# Edits to a nanobody modelled against ribonuclease VapC

The target is ribonuclease VapC from Acidobacteriota: MNNNDVFLIDTSAWILVLRRDAPEKVKALVDQLLARDLAATTDVIFLELLAGSKTEKEFEELKQDLEAVLHFPIIQEFWIKAARLYFALRRKGITVPTIDVLIATIAIENGAGVVHADQHFDMLSQHTELKTRNLLQVV

The starting nanobody, numbered sequentially along its chain: QVQLVESGGGLVQAGGSLRLSCAASGFTVDSVNMAWYRQAPGKEREWVAAIMRETGDTKYADSVKGRFTISRDNAKNTVYLQMNSLKPEDTAVYYCYVYYGGTYWGQGTQVTVSA

Backbone model:
Amino acid sequence: MNNNDVFLIDTSAWILVLRRDAPEKVKALVDQLLARDLAATTDVIFLELLAGSKTEKEFEELKQDLEAVLHFPIIQEFWIKAARLYFALRRKGITVPTIDVLIATIAIENGAGVVHADQHFDMLSQHTELKTRNLLQVV
Amino acid sequence: QVQLVESGGGLVQAGGSLRLSCAASGFTVDSVNMAWYRQAPGKEREWVAAIMRETGDTKYADSVKGRFTISRDNAKNTVYLQMNSLKPEDTAVYYCYVYYGGTYWGQGTQVTVSA
């Protein structure tokens, strides 16, 4: 499996891009991924992003945005793979939230990277084959 | 309401070809991103190919790139996977997949490639 040019857009990246004060370079990077069909999502990101919506209109607009990109299902085996990765990291003294480990597992198993604004994904990339793009470093 | 029905699987010798079909109902195939997955015995289900809505841009796993082609026929509301130069390691159940207000899988179609 290889989606080398595709990136899961993590919830932290969506939140950053949707801020009124989002840097134009950050918006442009995500817009470019969307325009080139290089963005993906998964169910956990749907949950996190939509649950944080303030209005029904925002909820429906974000839902439509997420439905427009490639969707990676959470394959049944990915739950155990994520658990094993989390377990291995903890034995090395590395603590990353389980949800971020799951998102990383989904990306790795699909050969995709993660676009994010959450330092936990940088930690994951240092200890796994995960490719990352940190939006906080683009400005 | 959403339904995916795969067909076209079978037994084929290495080097041969097969064309899989995924007939969709409950949505139009050019309004959503569509994908093929496969699951070999004792292995996890893995992504094979995708076709993007509207644009029709295609993406492939490295293991099948250059040998497999995903396409669609909007008039028949059907997505295809043309599989050429088949190898024994391509032996798997092949599934059509869509996200359309939820995750939907077809029943799968068996492809067996003999040496």

All structures and changes in binding described here are computed predictions, not measurements.

1. The Asn33→Gly, Tyr97→Arg, Tyr99→Leu mutant should bind the target far less avidly than the template, here the starting nanobody. In the template, Asn33 of CDR1 hydrogen-bonds to the backbone of target Ala68 and Val69. In CDR3, Tyr97 hydrogen-bonds to target His71 and rests on Pro73, while Tyr99 lies against target Phe46 and His71. The mutant has no reliable pose, and no single edit can be blamed.

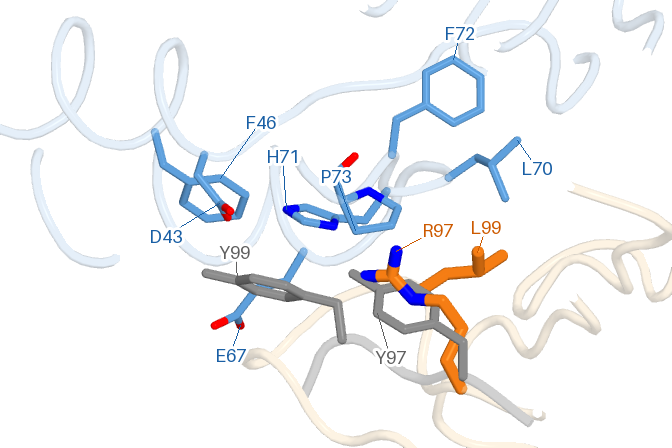
Tyr99→Leu and Tyr97→Arg, overlaid on the template's pose near target Phe46, His71 and Pro73, with old side chains gray, new ones orange and target residues blue. Here and below, any dashes link polar atoms that lie close in one sampled model; the discussion ignores those that don't recur across predictions.

2. For the Thr55→Tyr, Tyr99→Gln mutant, the predicted strength of binding shrinks sharply. Thr55 in CDR2 donates a hydrogen bond to target Asp37, which a much longer tyrosine may be unable to reproduce. Glutamine, flexible and polar, is probably a poor substitute for a ring beside target Phe46 and His71. The model finds no convincing placement.

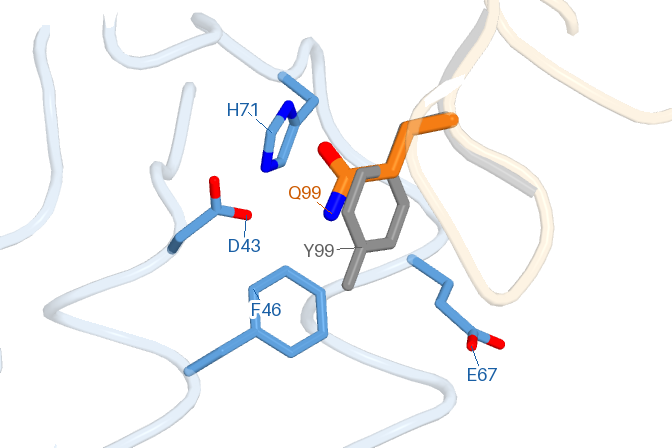
Tyr99→Gln, overlaid on the template's pose near target Phe46 and His71.

3. In the Asn33→Tyr, Tyr99→Ala, Gly101→Leu mutant, the modelled bond with the target is much weaker than in the template. Alanine removes the ring that meets target Phe46 and His71, while bulkier residues replace both the hydrogen-bonding Asn33 and a CDR3 glycine that grazes target Glu67. The resulting pose is too uncertain to separate these effects.

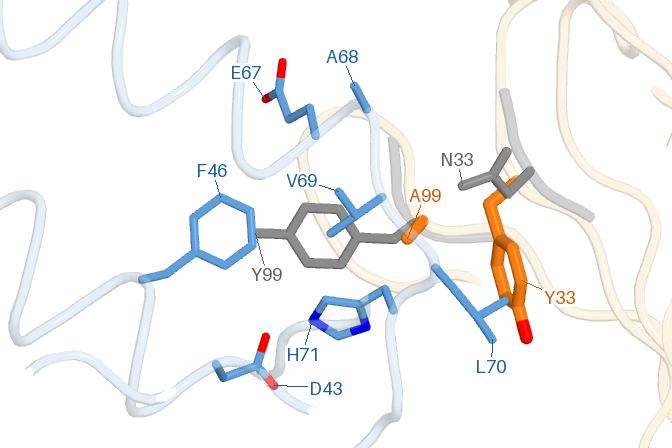
Asn33→Tyr and Tyr99→Ala, overlaid on the template's pose near target Phe46, Ala68, Val69 and His71.

4. With Arg53→Asn, Thr55→Leu and Tyr99→Leu in place, the binder is predicted to underperform the template by a wide margin. In CDR2, it gives up the arginine lying against target Ala68 and the hydroxyl that bonds to target Asp37. No dependable pose emerges. Loss of the ring at binder position 99 is common to every mutant so far, making it a likely contributor.

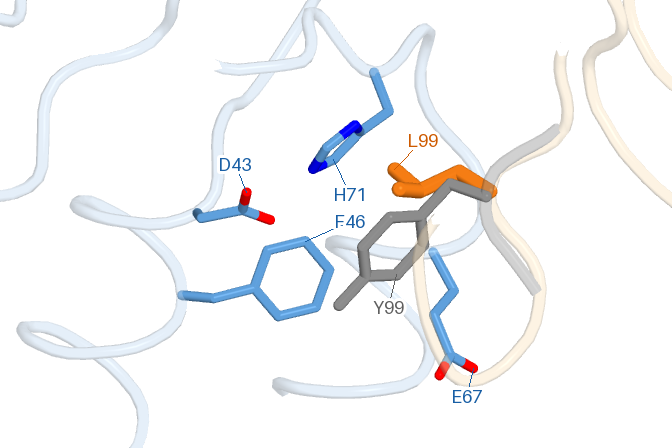
Tyr99→Leu, overlaid on the template's pose near target Phe46 and His71.

5. The Arg53→Asn, Tyr97→Leu mutant should bind far less avidly than the template. It retains Tyr99 yet has no credible placement, so that ring alone does not suffice. Leucine offers neither the hydrogen bond of Tyr97 to target His71 nor a flat face for target Pro73, although the edit beside target Ala68 may share responsibility.

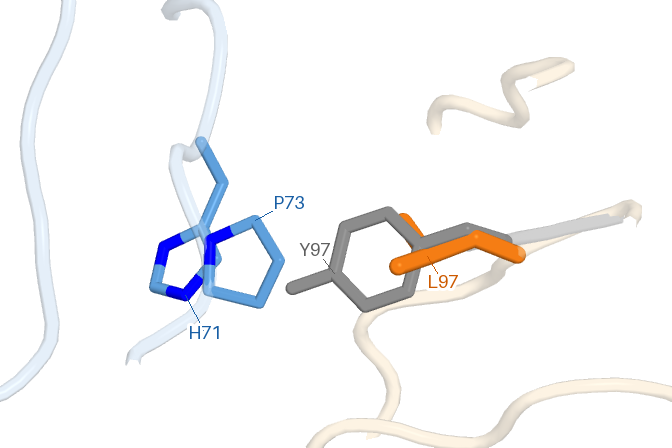
Tyr97→Leu near target His71 and Pro73.

6. For the Asn33→Pro, Glu54→Lys, Thr103→Glu mutant, the predicted strength of binding persists, and the template is unchanged. Pro33 exchanges hydrogen bonds for packing against target Val69 and Leu70. Binder position 54, previously without a steady contact, bonds through its backbone to target Asp37, while binder Lys59 loses its hold on that residue. In CDR3, Glu103 reaches target Pro73 and the backbone of Ile74 but brings a negative charge near Asp43. Gains and losses appear to cancel.

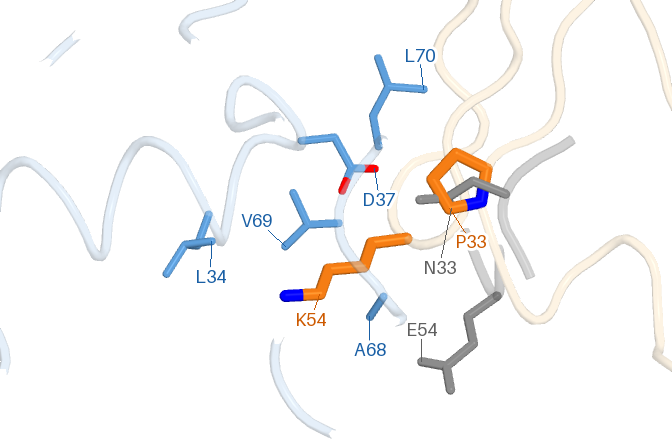
Asn33→Pro and Glu54→Lys near target Asp37, Val69 and Leu70.

7. In the Asp57→Asn, Tyr99→Phe, Thr103→Ser mutant, the computed bond with the target is much stronger, and this mutant becomes the template. Asn57 in CDR2 removes a negative charge close to target Asp37, plausibly relieving repulsion. Phe99 preserves the packing against target Phe46 and His71 and adds Glu67, so the tyrosine hydroxyl seems dispensable. Ser103 makes only light contacts, while the backbone of binder Gly101 gains a hydrogen bond to target Glu67. The benefit cannot be assigned to one edit.

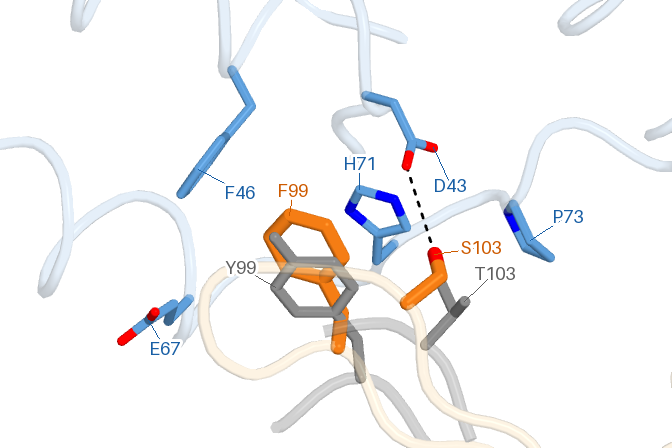
Tyr99→Phe and Thr103→Ser near target Asp43, Phe46, Glu67 and His71.

8. With Asn33→Tyr in place, the binder is expected to match the template, and the edit is not retained. The hydrogen bonds to the backbone of target Ala68 and Val69 give way to a backbone-to-backbone bond with Glu67 and packing against Leu70 and His71. This looks like an even exchange, and suggests that Tyr33 alone does not account for the third mutant's result.

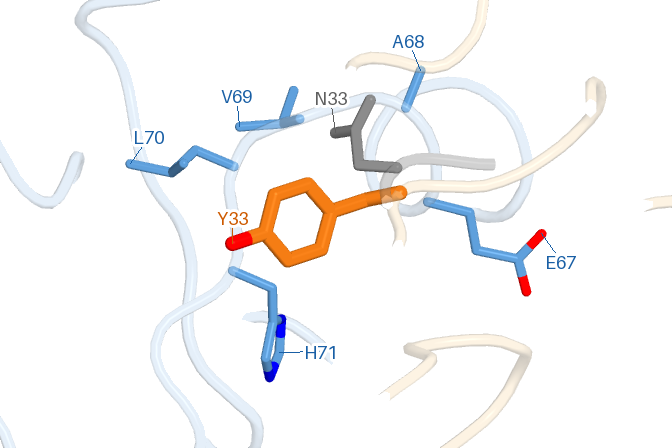
Asn33→Tyr beside target residues Glu67 to His71.

9. The Gly101→Val, Ser103→Asn mutant should bind much less avidly than the template. Asn103 turns a light contact with target Asp43 into a hydrogen bond, but Val101 loses the glycine's backbone bond to target Glu67. Binder Phe99 also parts from Glu67, and framework Arg45 from target Ile75. Glycine permits backbone angles that branched valine disfavors, so CDR3 may be distorted, though neither edit is tested alone.

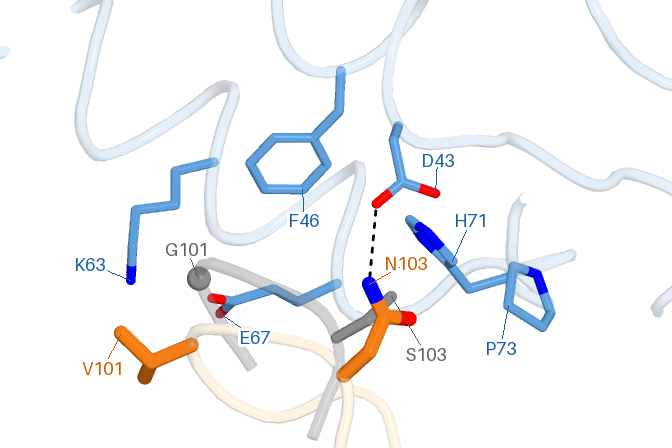
Gly101→Val and Ser103→Asn near target Asp43, Glu67 and His71.

10. For the Tyr97→His, Phe99→Leu, Tyr100→Leu mutant, the predicted strength of binding falls steeply, and no trustworthy pose remains. Tyr100 only brushes target Glu67, whereas Tyr97 and Phe99 together cover target Phe46, His71 and Pro73. A smaller, more polar ring and an aliphatic chain probably cover that patch less well.

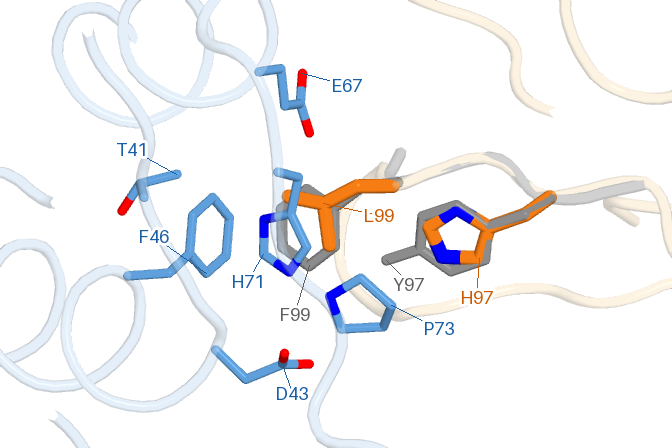
Phe99→Leu and Tyr97→His, overlaid on the template's pose near target Phe46, His71 and Pro73.

11. In the Arg53→Gln mutant, the modelled bond with the target is about as strong as in the template, which stays in place. Packing against target Ala68 dwindles to a marginal contact without evident cost. The arginine's charge and length therefore seem to contribute little.

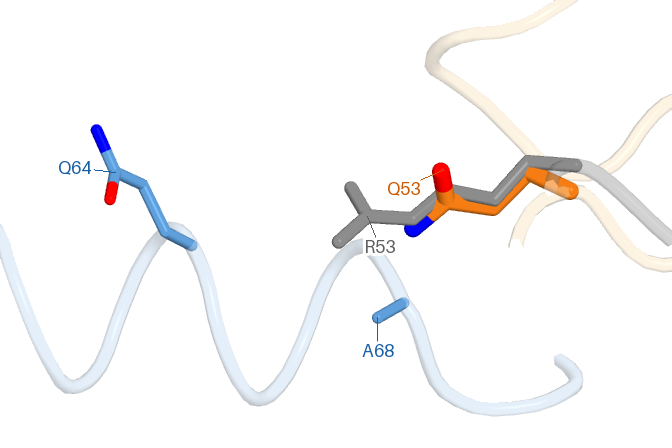
Arg53→Gln near target Gln64 and Ala68.

12. With Arg53→Ala and Tyr100→Lys in place, the binder is predicted to outperform the template, and both edits are carried forward. Ala53 has no steady contact in place of the arginine's packing on target Ala68, and Lys100 only skims target Glu67, as the tyrosine does. A positive charge near that glutamate could help, but the contacts do not explain the gain.

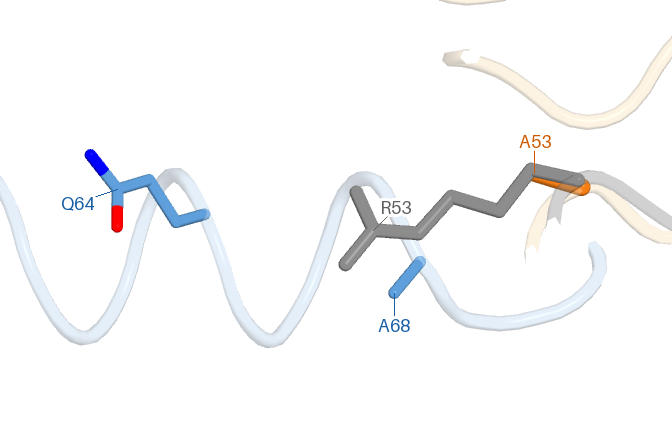
Arg53→Ala near target Gln64 and Ala68.

13. The Asn33→Tyr mutant of this new template should bind more avidly, and it replaces the template. Tyr33 again trades the asparagine's hydrogen bonds for a backbone bond to target Glu67, and now packs against Val69 as well as Leu70 and His71. Binder Ala53 settles on target Ala68, and Lys100 on target Glu67, albeit near the like-charged Lys63. Binder Thr55 loses its bond to target Asp37. Since the same edit is neutral in the eighth mutant, its value appears to depend on Ala53, Lys100 or both.

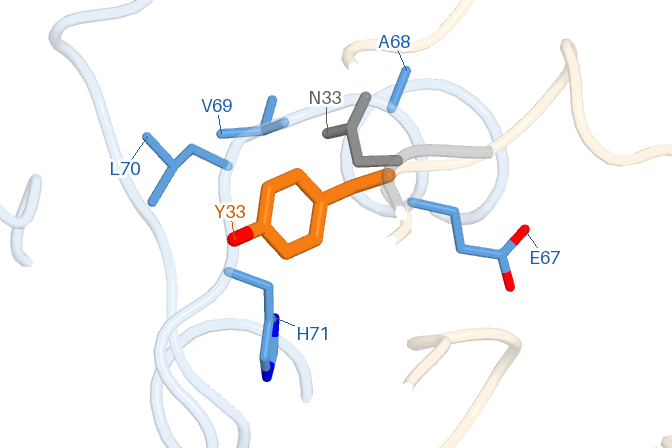
Asn33→Tyr beside target Glu67, Val69, Leu70 and His71.

14. For the Lys59→Leu, Lys100→Arg mutant, the predicted strength of binding shrinks, and the template stands. In the template, Lys59 of CDR2 hydrogen-bonds to the backbone of target Asp37 and lies against Asp37 and Leu70, while Lys100 forms a salt bridge with target Glu67. The mutant adopts a different pose, with Leu59 against target Glu24 and Lys25, and Arg100 just reaching target Asp65. Arginine conserves the charge whereas leucine cannot make the side-chain hydrogen bond, so position 59 is the likelier cause, though it is not isolated.

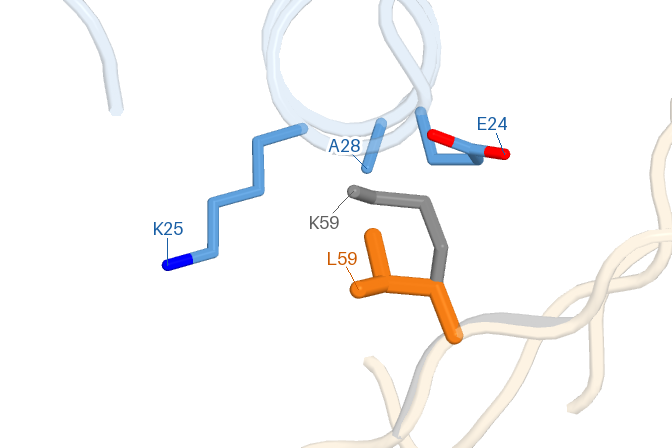
Lys59→Leu near target Glu24, Lys25 and Ala28, with the template binder overlaid on the mutant's pose.

15. In the Ser31→Ile mutant, the computed bond with the target is about as strong as in the template, and the edit is not kept. Either residue at this CDR1 position makes only glancing contact with target Ala68, so the added hydrophobic bulk apparently finds little to cover.

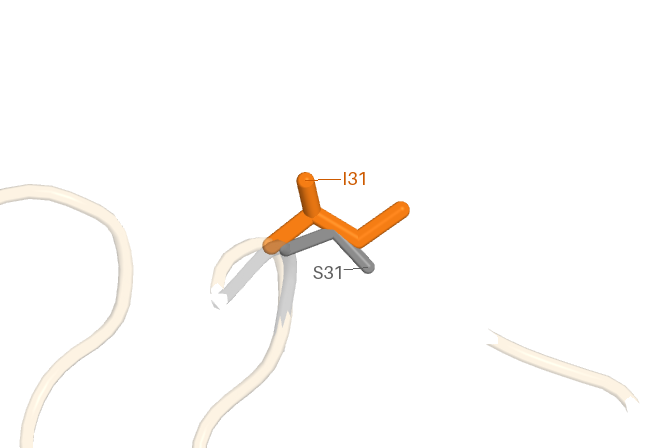
Ser31→Ile, with no target residue close enough to be drawn.

The best design overall is the thirteenth mutant, carrying Asn33→Tyr, Arg53→Ala, Asp57→Asn, Tyr99→Phe, Tyr100→Lys and Thr103→Ser. Its interface is modelled with confidence, and it is predicted to bind far more strongly than the starting nanobody.

Its sequence is: QVQLVESGGGLVQAGGSLRLSCAASGFTVDSVYMAWYRQAPGKEREWVAAIMAETGNTKYADSVKGRFTISRDNAKNTVYLQMNSLKPEDTAVYYCYVFKGGSYWGQGTQVTVSA

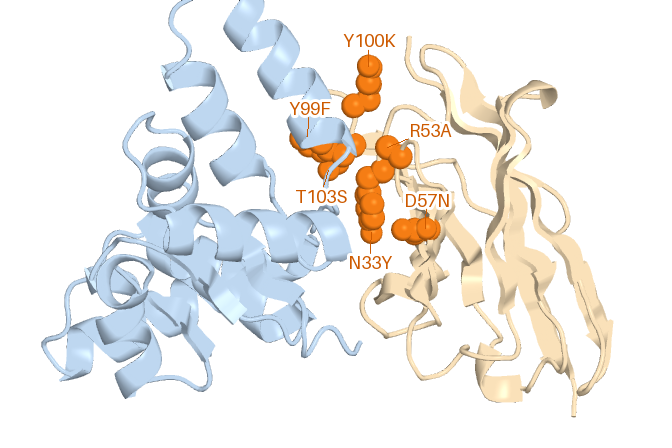
The whole final complex, with the target pale blue, the binder pale orange and side chains that differ from the start as orange spheres.

The predictions favor a binder that covers target Phe46, His71 and Pro73 with aromatic rings, tyrosine at position 97 and phenylalanine at 99. Framework Tyr37 and Trp105 extend this cover over target Pro73 and Ile75, and framework Glu44 pairs with target Lys81. Tyrosine at binder position 33 suits target Val69 and Leu70 when accompanied by a small residue at 53 and lysine at 100.

Around this core, the favored residues complement the target's acids. Binder Asn57 and Lys59 hydrogen-bond to target Asp37, Ser103 bonds to target Asp43, and Lys100 and the backbone of Gly101 engage target Glu67. The predictions argue against giving up the six-membered rings at 97 and 99, adding bulk at 101, replacing Lys59 with leucine, or keeping an acid at 57 beside target Asp37, although each of these inferences rests on mutants with several edits.